Mutating a minibinder against a response regulatory domain

A phenylalanine on a helix, close to a proline and a methionine, marked the site on this target, a response regulatory domain-containing protein. All structures and outcomes here came from prediction, and none was measured in the lab.

Target sequence: MRSLKVLILEDNPFQLMVLHQMLNAFRIFDVLTAESVDCARESLLRRGAIDVAICDLYMEGASGQELIRELALERKAAALIILSAAAPPVVERAARVARSQGLRVLGCLSKPVTIGALGQLLGAFELQQISADGANAD

Starting 92-residue minibinder: NKVDIVLLLKRIKDLKKEFGFKNEELDELEKELEELEKKLPDLSPPEMEEIEAAMASLPPPRDYSPRERRERNRVYLRFFRRFIKKEKRKQR

The predicted pose of the binder on its target:
């Protein structure tokens, strides 16, 4: 059984530690962390495709939407979780755009993230992966 | 800013209590963060409440294998170093 590979795009180091520790609590240790869109691009070029991207939508000086579009177009992530403190209509629009580009959006999490909310979205991804593996196993 | 610095200082103090973290590296990072903290105004009551809420959001500690602990430690040390470098540029 392979563990999930997760990318976190978040520019606040304490929030990165919180998310990293939450993922470790779910036994997810293959975690790429990126403090900027450029760092995320470098990590993806070096490390390849991932299972889940957790992206902060609004960071100082940059938008996570640019990375999200690239993940969809290049098929670098199987699924997306959007993090934001932003107003719900803006977050929902970003999710709709990502879905229209073919990227599976597991959900949107408001900050501060709780371990239960993150766990529900990751659990949904794993259940769908089981179904997809069965559908593709010819 | 000062909320972020204080959160990282509290995180360092917790990590220094954990078995398997080398305190010498954390001691150096702690000293640098303390120097940055001294240059900023005292926390307001709302900022103190923000810090308490953020610390409460940390999930419970987990039992790590030695390999898992080393990888986490490497990642967290990088977060501290990058933050300190960025914060020093802001305060120039």
């Amino acid at each position: 059984m392979r563990s999930l590979k997760v990318l976190i795009l978040e520019d606040n180091p304490f929030q990165l530690m919180v998310l990293h520790q939450m993922l470790n609590a779910f036994r997810i240790f293959d975690v790429l962390t990126a403090e900027s869109v450029d760092c995320a691009r470098e990590s993806l070029l070096r490390r390849g495709a991932i299972d889940v991207a957790i992206c902060d939508l609004y960071m100082e000086g940059a938008s996570g939407q640019e990375l999200i579009r690239e993940l969809a177009l290049e098929r670098k992530a199987a699924a997306l979780i959007i993090l934001s403190a932003a107003a719900p209509p803006v977050v929902e629009r970003a999710a709709r755009v990502a879905r229209s580009q073919g990227l599976r959006v597991l959900g949107c999490l408001s900050k501060p993230v709780t371990i239960g909310a993150l766990g529900q979205l990751l659990g949904a991804f794993e259940l769908q992966q089981i179904s997809a593996d069965g559908a593709n196993a010819d | 800013n000062k909320v972020d610095i204080v959160l990282l200082l509290k995180r360092i103090k917790d990590l220094k209590k954990e078995f398997g973290f080398k305190n010498e590296e954390l001691d150096e990072l702690e000293k640098e963060l303390e120097e940055l903290e001294k240059k900023l105004p005292d926390l307001s009551p709302p900022e103190m409440e923000e810090i308490e809420a953020a610390m409460a959001s940390l999930p419970p500690p987990r039992d790590y294998s030695p390999r898992e602990r080393r990888e986490r430690n490497r990642v967290y040390l990088r977060f501290f170093r990058r933050f300190i470098k960025k914060e020093k540029r802001k305060q120039r």

The binder's first and third helices surrounded that phenylalanine, target Phe14. A binder loop crossed target Gln21 and Ala25, and the fourth helix stretched from target Phe29 past His20 to Glu35.

The first candidate was L58Y+V75S+F79Y+R82K. The original side chains met, respectively, target Phe14 and Val18, the edge of His20, the patch around Leu16, and Glu35. It came out far behind in the prediction. Despite new hydrogen bonds and a salt bridge, the binder shifted and its Tyr58 missed target Phe14, perhaps a loss that polar contacts could not repay.

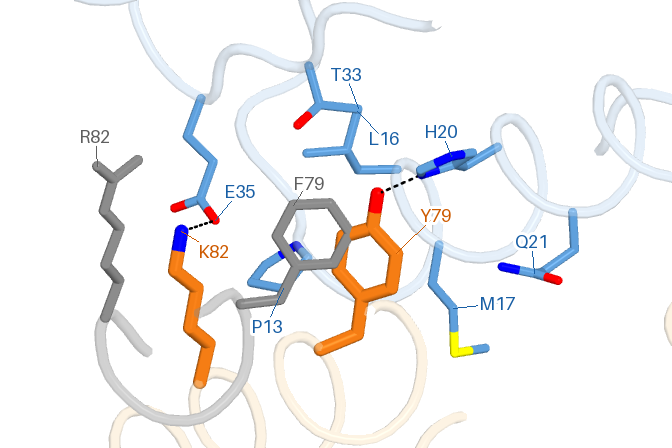
F79Y+R82K near target Leu16, His20 and Glu35, with old side chains gray, new ones orange and target residues blue. Dashes in these pictures mark polar contacts in a single prediction; the description keeps to bonds found in a majority of the models.

R11L replaced a first-helix arginine that lay against target Met17 and hydrogen-bonded to Gln21. The mutation was predicted to improve binding, and this became the working design. Leucine kept the Met17 contact, probably covering that nonpolar surface without the cost of partly burying a charge.

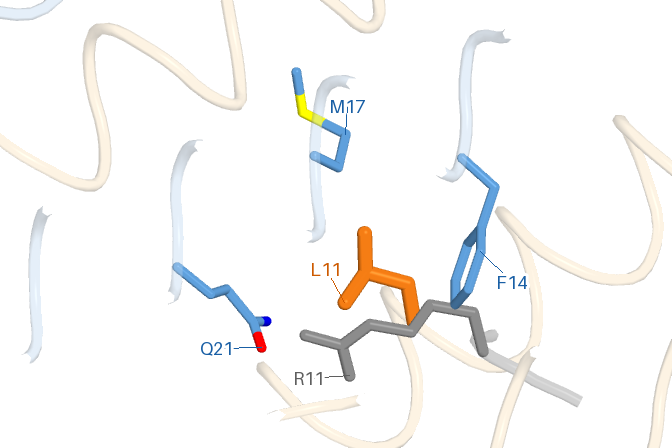
R11L beside target Phe14, Met17 and Gln21.

L7R+E68M+Y76L+R82V changed residues touching target Phe14, Arg27, His20 and Glu35, respectively. The calculation strongly disfavored it. The binder docked differently, with its Arg7 off the target and the salt bridges from positions 68 and 82 gone. Any of these losses could have mattered.

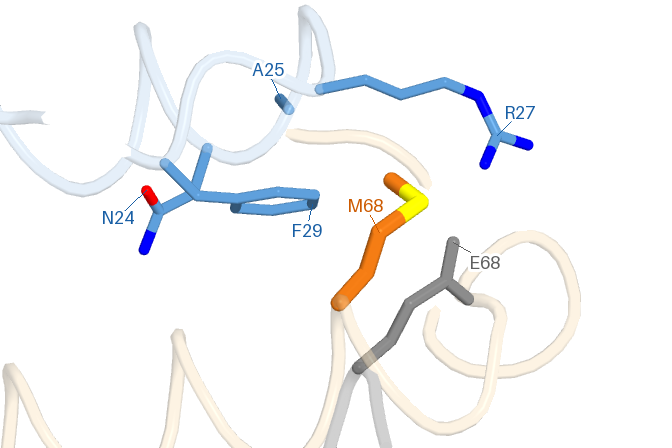
E68M near target Ala25, Arg27 and Phe29, with the old binder superposed on the new pose.

In L7I+L11A+E68I+F79Y, the two leucines had covered target Phe14 and Met17, the glutamate had paired with Arg27, and the phenylalanine had rested on Leu16 and its neighbors. The predicted effect was strongly negative. Binder Tyr79 hydrogen-bonded to target His20, but Ala11 fell short of the target and Ile68 could form no salt bridge, which plausibly outweighed the gain.

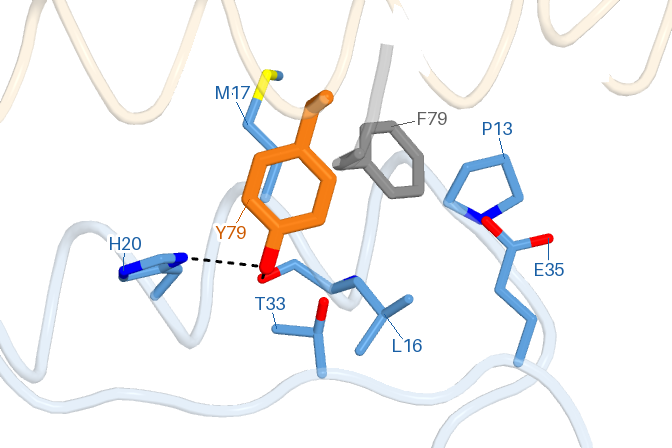
F79Y among target Leu16, Met17, His20 and Thr33.

P59H replaced the loop proline lying on target Gln21 and Met22. It was predicted to destabilize the complex greatly. Histidine found no lasting contact and the binder shifted, suggesting that the compact, rigid proline helped seat the loop.

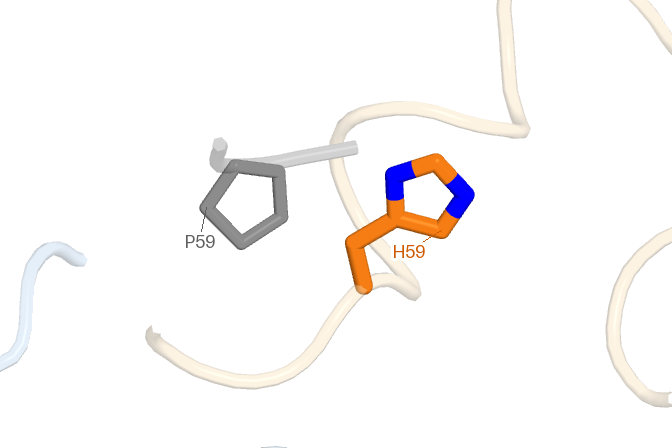
P59H, with the old binder overlaid on the new pose and no target residue near enough to draw.

D63S altered a loop aspartate whose backbone hydrogen-bonded to target Arg27. This candidate fell far behind in the prediction. The bond disappeared, and binder Met55 and Leu58 slipped off target Phe14. Serine has the same backbone atoms, so the aspartate may have acted indirectly by shaping the loop.

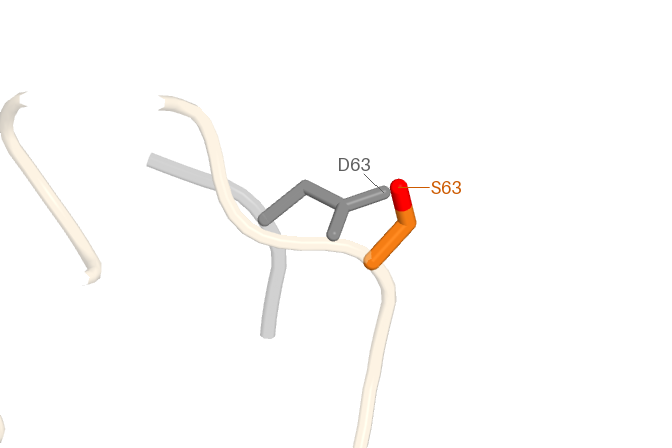
D63S, with no target residue close enough to show.

L8N+A54G+S57G+E68Q involved three binder residues on or grazing target Phe14, plus the partner of target Arg27. It was predicted to impair binding severely. Binder Asn8 gained hydrogen bonds, but the glycines only brushed the target and Gln68 disengaged. Two flexible glycines may also have loosened the third helix.

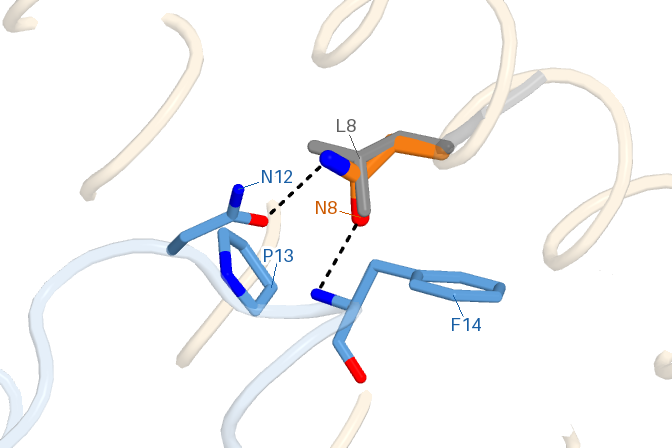
L8N by target Asn12, Pro13 and Phe14, with the old binder fitted onto the new pose.

F79T changed the fourth-helix ring that contacted target Pro13, Leu16, Met17 and Glu35. The predicted effect was large and negative. Threonine reached only Pro13 and Met17, and was probably too small and polar for this mostly hydrophobic patch.

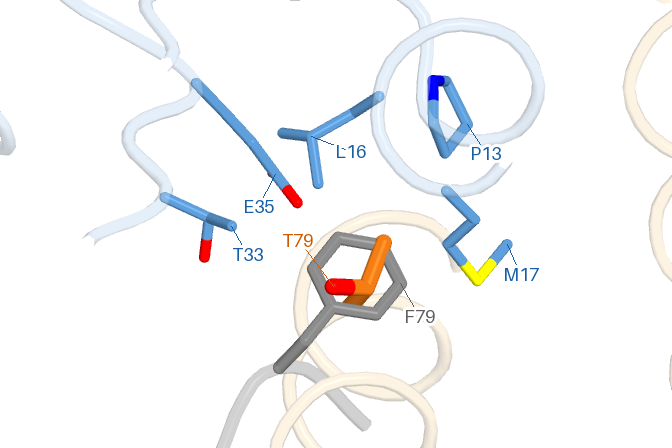
F79T facing target Pro13, Leu16 and Met17.

A54Y+L58Y+Y76Q+R82H replaced two residues on target Phe14, a tyrosine on Met17 and His20, and an arginine bonded to Thr33 and Glu35. It was heavily disfavored by the calculation. Binder Tyr54 reached target Gln15 and Pro112, but the pose moved and His82 kept only a faint contact. Crowding near Phe14 and the lost salt bridge were both possible causes.

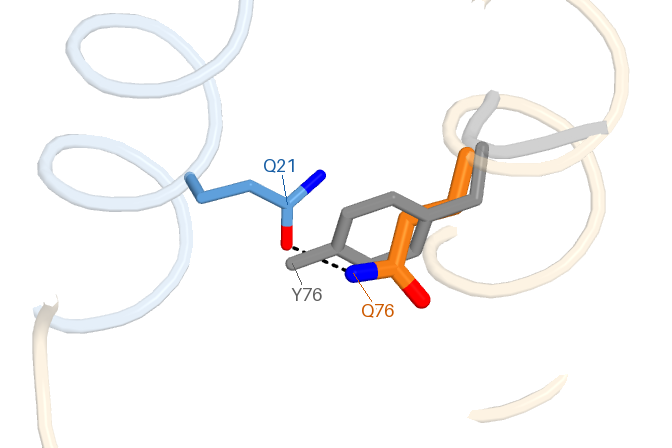
Y76Q beside target Gln21, with the old binder superposed on the new pose.

Next came L7K+L11F+E71Q+R72D. The leucines had touched target Phe14 and Met17, and the other two Phe29. The candidate came out far behind in the prediction. No reliable placement emerged, so contacts could not explain why.

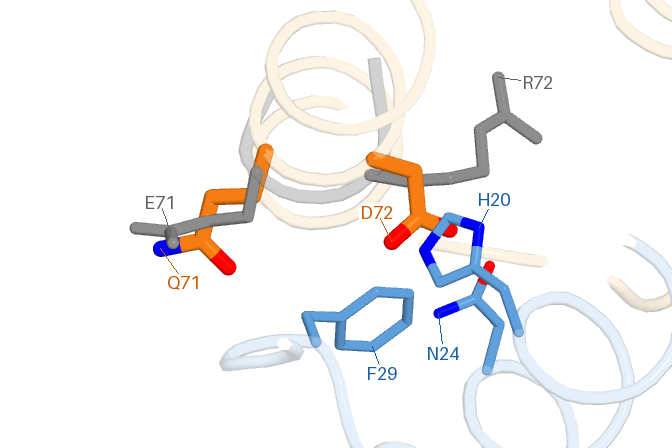
R72D+E71Q near target His20, Asn24 and Phe29, with the variant overlaid on the earlier pose.

D4W+L8W+R62I+E68F changed two first-helix residues near target Pro13, an arginine on Ala25 and the glutamate paired with Arg27. The calculation disfavored it by a wide margin. Its docking was also uncertain, leaving the bulk of three new aromatic side chains as only a guess at the cause.

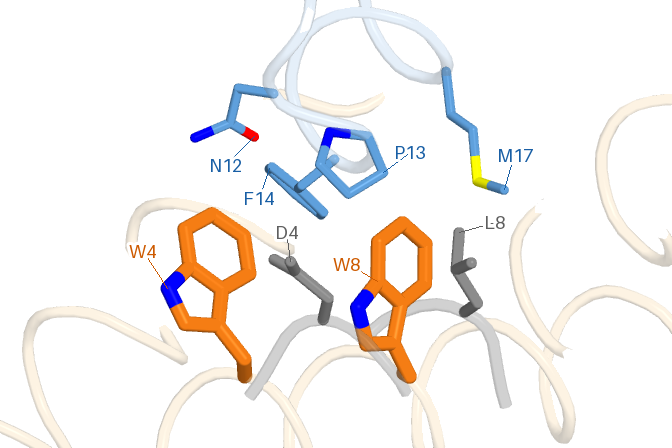
L8W+D4W near target Asn12, Pro13, Phe14 and Met17.

In S44T+S57L+Y76Q+K86R, binder Ser44 and Lys86 had lacked stable contacts, Ser57 had skimmed the surface around target Phe14, and Tyr76 had met target Met17, His20 and Gln21. The set was predicted to stabilize the complex and joined R11L in the working design. Binder Leu57 reached target Pro112, Arg86 formed a salt bridge with target Glu35, and Gln76 stayed on target His20. Extending both the hydrophobic and the charged contacts probably helped, though no single mutation could take the credit.

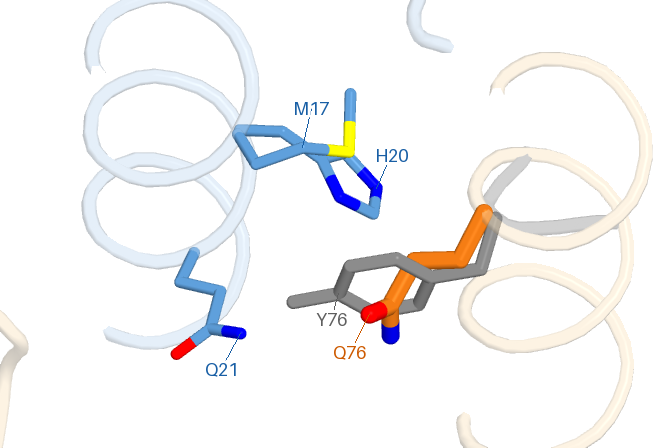
Y76Q alongside target Met17, His20 and Gln21.

L8I+L58E+E68N+R72Y replaced residues contacting target Pro13, Phe14, Arg27 and Asn24, respectively. The predicted effect was sharply negative. There was no trustworthy pose to interpret, although a carboxylate would be expected to sit poorly beside target Phe14 and Val18.

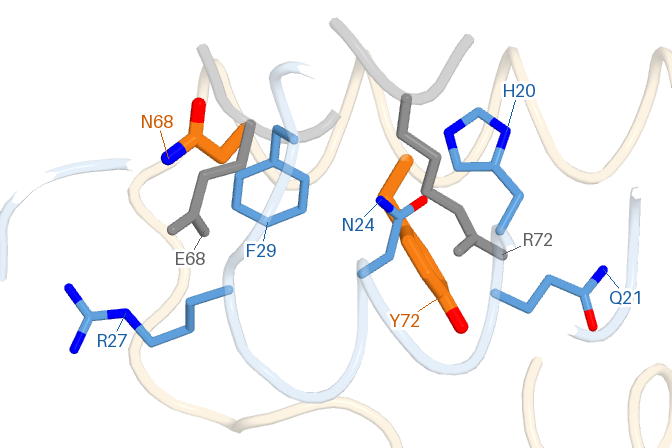
R72Y+E68N near target Asn24, Arg27 and Phe29.

L11M+L57A+R62E+Q76Y altered side chains resting, in that order, on target Phe14 and Met17, on Pro112, on Ala25 and on His20. Binding was predicted to be greatly impaired. Binder Met11 kept both contacts, but Ala57 lost target Pro112, and positions 62 and 72 lost hydrogen bonds. Restoring the tyrosine apparently did not compensate.

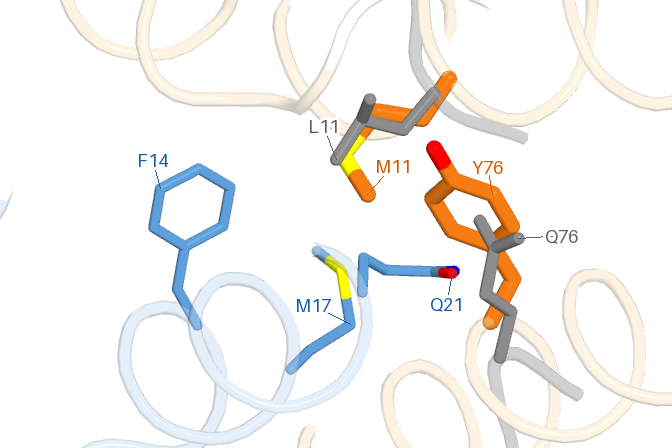
L11M+Q76Y by target Phe14, Met17 and Gln21, with the old binder fitted onto the new pose.

R72L exchanged a fourth-helix arginine that lay across target Gln21, Asn24 and Phe29 and hydrogen-bonded to Asn24. It landed far behind the working design in the prediction. Leucine merely grazed target His20 and Asn24. Unlike position 11, this more polar spot seemed to need arginine's reach and hydrogen-bonding tip.

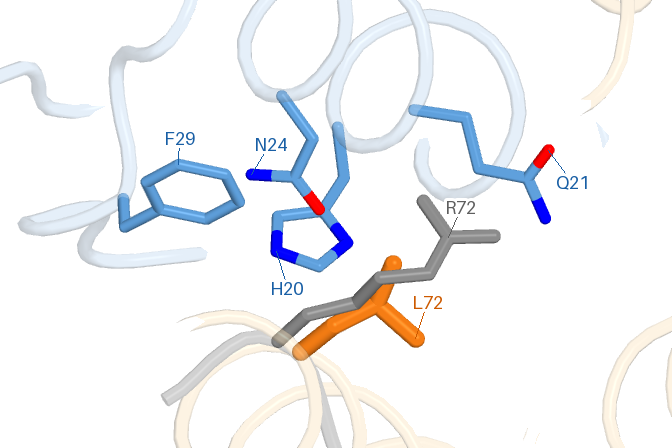
R72L opposite target His20, Gln21, Asn24 and Phe29.

In L7F+P59S+R62W+V75S, the old residues had touched target Phe14, Gln21, Ala25 and His20, respectively. The combination was predicted to destabilize the complex severely. Binder Phe7 and Ser75 gained contacts in a shifted pose, but Ser59 and Trp62 came away from the target, again suggesting that loop seating mattered.

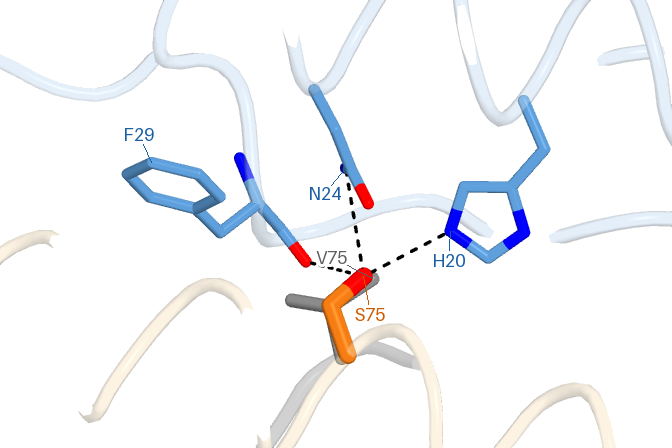
V75S near target His20, Asn24 and Phe29, with the old binder overlaid on the new pose.

F79I replaced the ring on target Pro13, Leu16 and Met17. The predicted effect was about neutral, and the working design kept phenylalanine. Isoleucine held all three contacts and added target Thr33. Set beside the threonine result, this implied that nonpolar bulk mattered more than aromaticity.

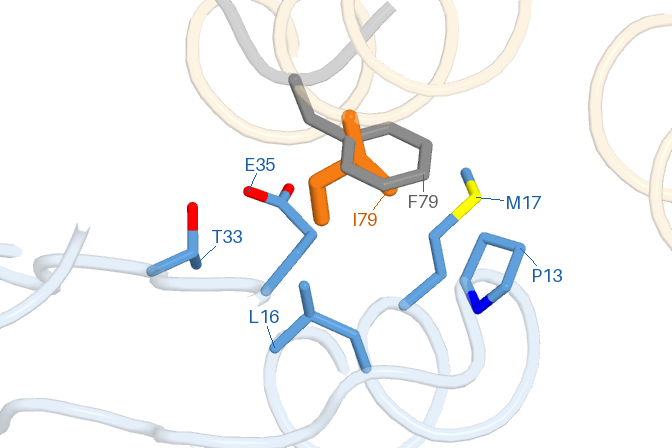
F79I against target Pro13, Leu16, Met17 and Thr33.

L7F+L11Y+Q76N+R86D changed two leucines on target Phe14, the glutamine on His20 and an arginine paired with Glu35. It came out behind in the prediction. Binder Tyr11 and Asn76 made hydrogen bonds, but Tyr11, Met55 and Leu58 left target Phe14 as other residues moved in. Binder Asp86 lost the salt bridge and may have been repelled by target Glu35.

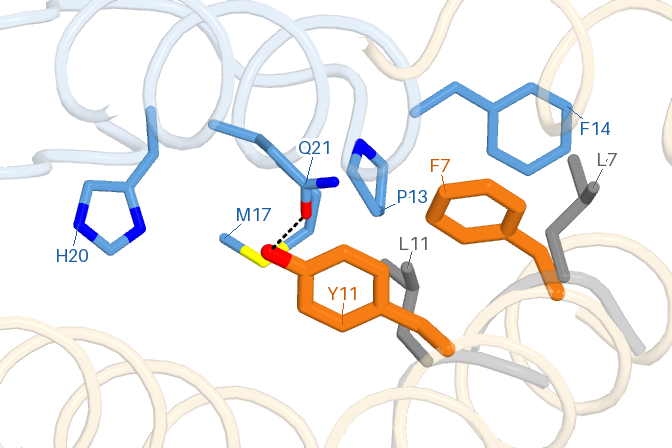
L11Y+L7F around target Phe14, Met17 and Gln21.

The best design overall, predicted to improve on the start, carried R11L+S44T+S57L+Y76Q+K86R: NKVDIVLLLKLIKDLKKEFGFKNEELDELEKELEELEKKLPDLTPPEMEEIEAAMALLPPPRDYSPRERRERNRVQLRFFRRFIKREKRKQR

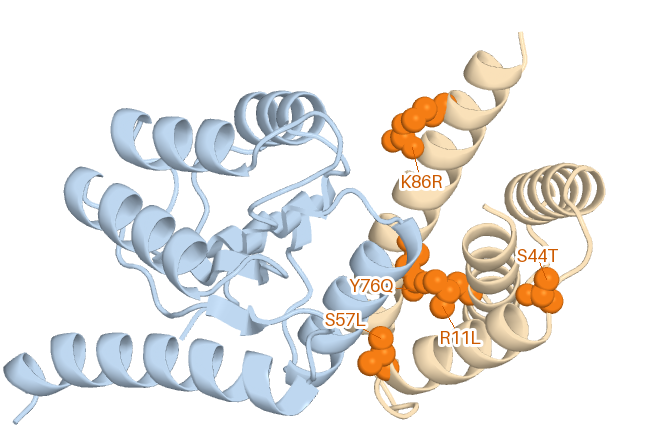
The whole final complex, with the target pale blue, the binder pale orange and side chains that differ from the start as orange spheres.

The predictions favored a nonpolar collar around target Phe14, built from binder Leu7, Leu11, Ala54, Met55 and Leu58, with Leu57 extending to target Pro112. At binder position 79, they favored a sizable hydrophobe, phenylalanine or isoleucine, over target Pro13, Leu16 and Met17. Long charged side chains served the polar surroundings: binder Arg72 on target Asn24, Glu68 on target Arg27, and Arg82 and Arg86 on target Glu35. In the binder's loop, Pro59 and Asp63 were preferred.

The evidence was clearest at binder positions 11, 59, 63, 72 and 79, each mutated alone. The calculations argued against disturbing the loop, trading Arg72 for a shorter hydrophobe, or making position 79 small and polar. Less directly, they also argued against breaking the salt bridges or putting charges and large rings into the collar around target Phe14.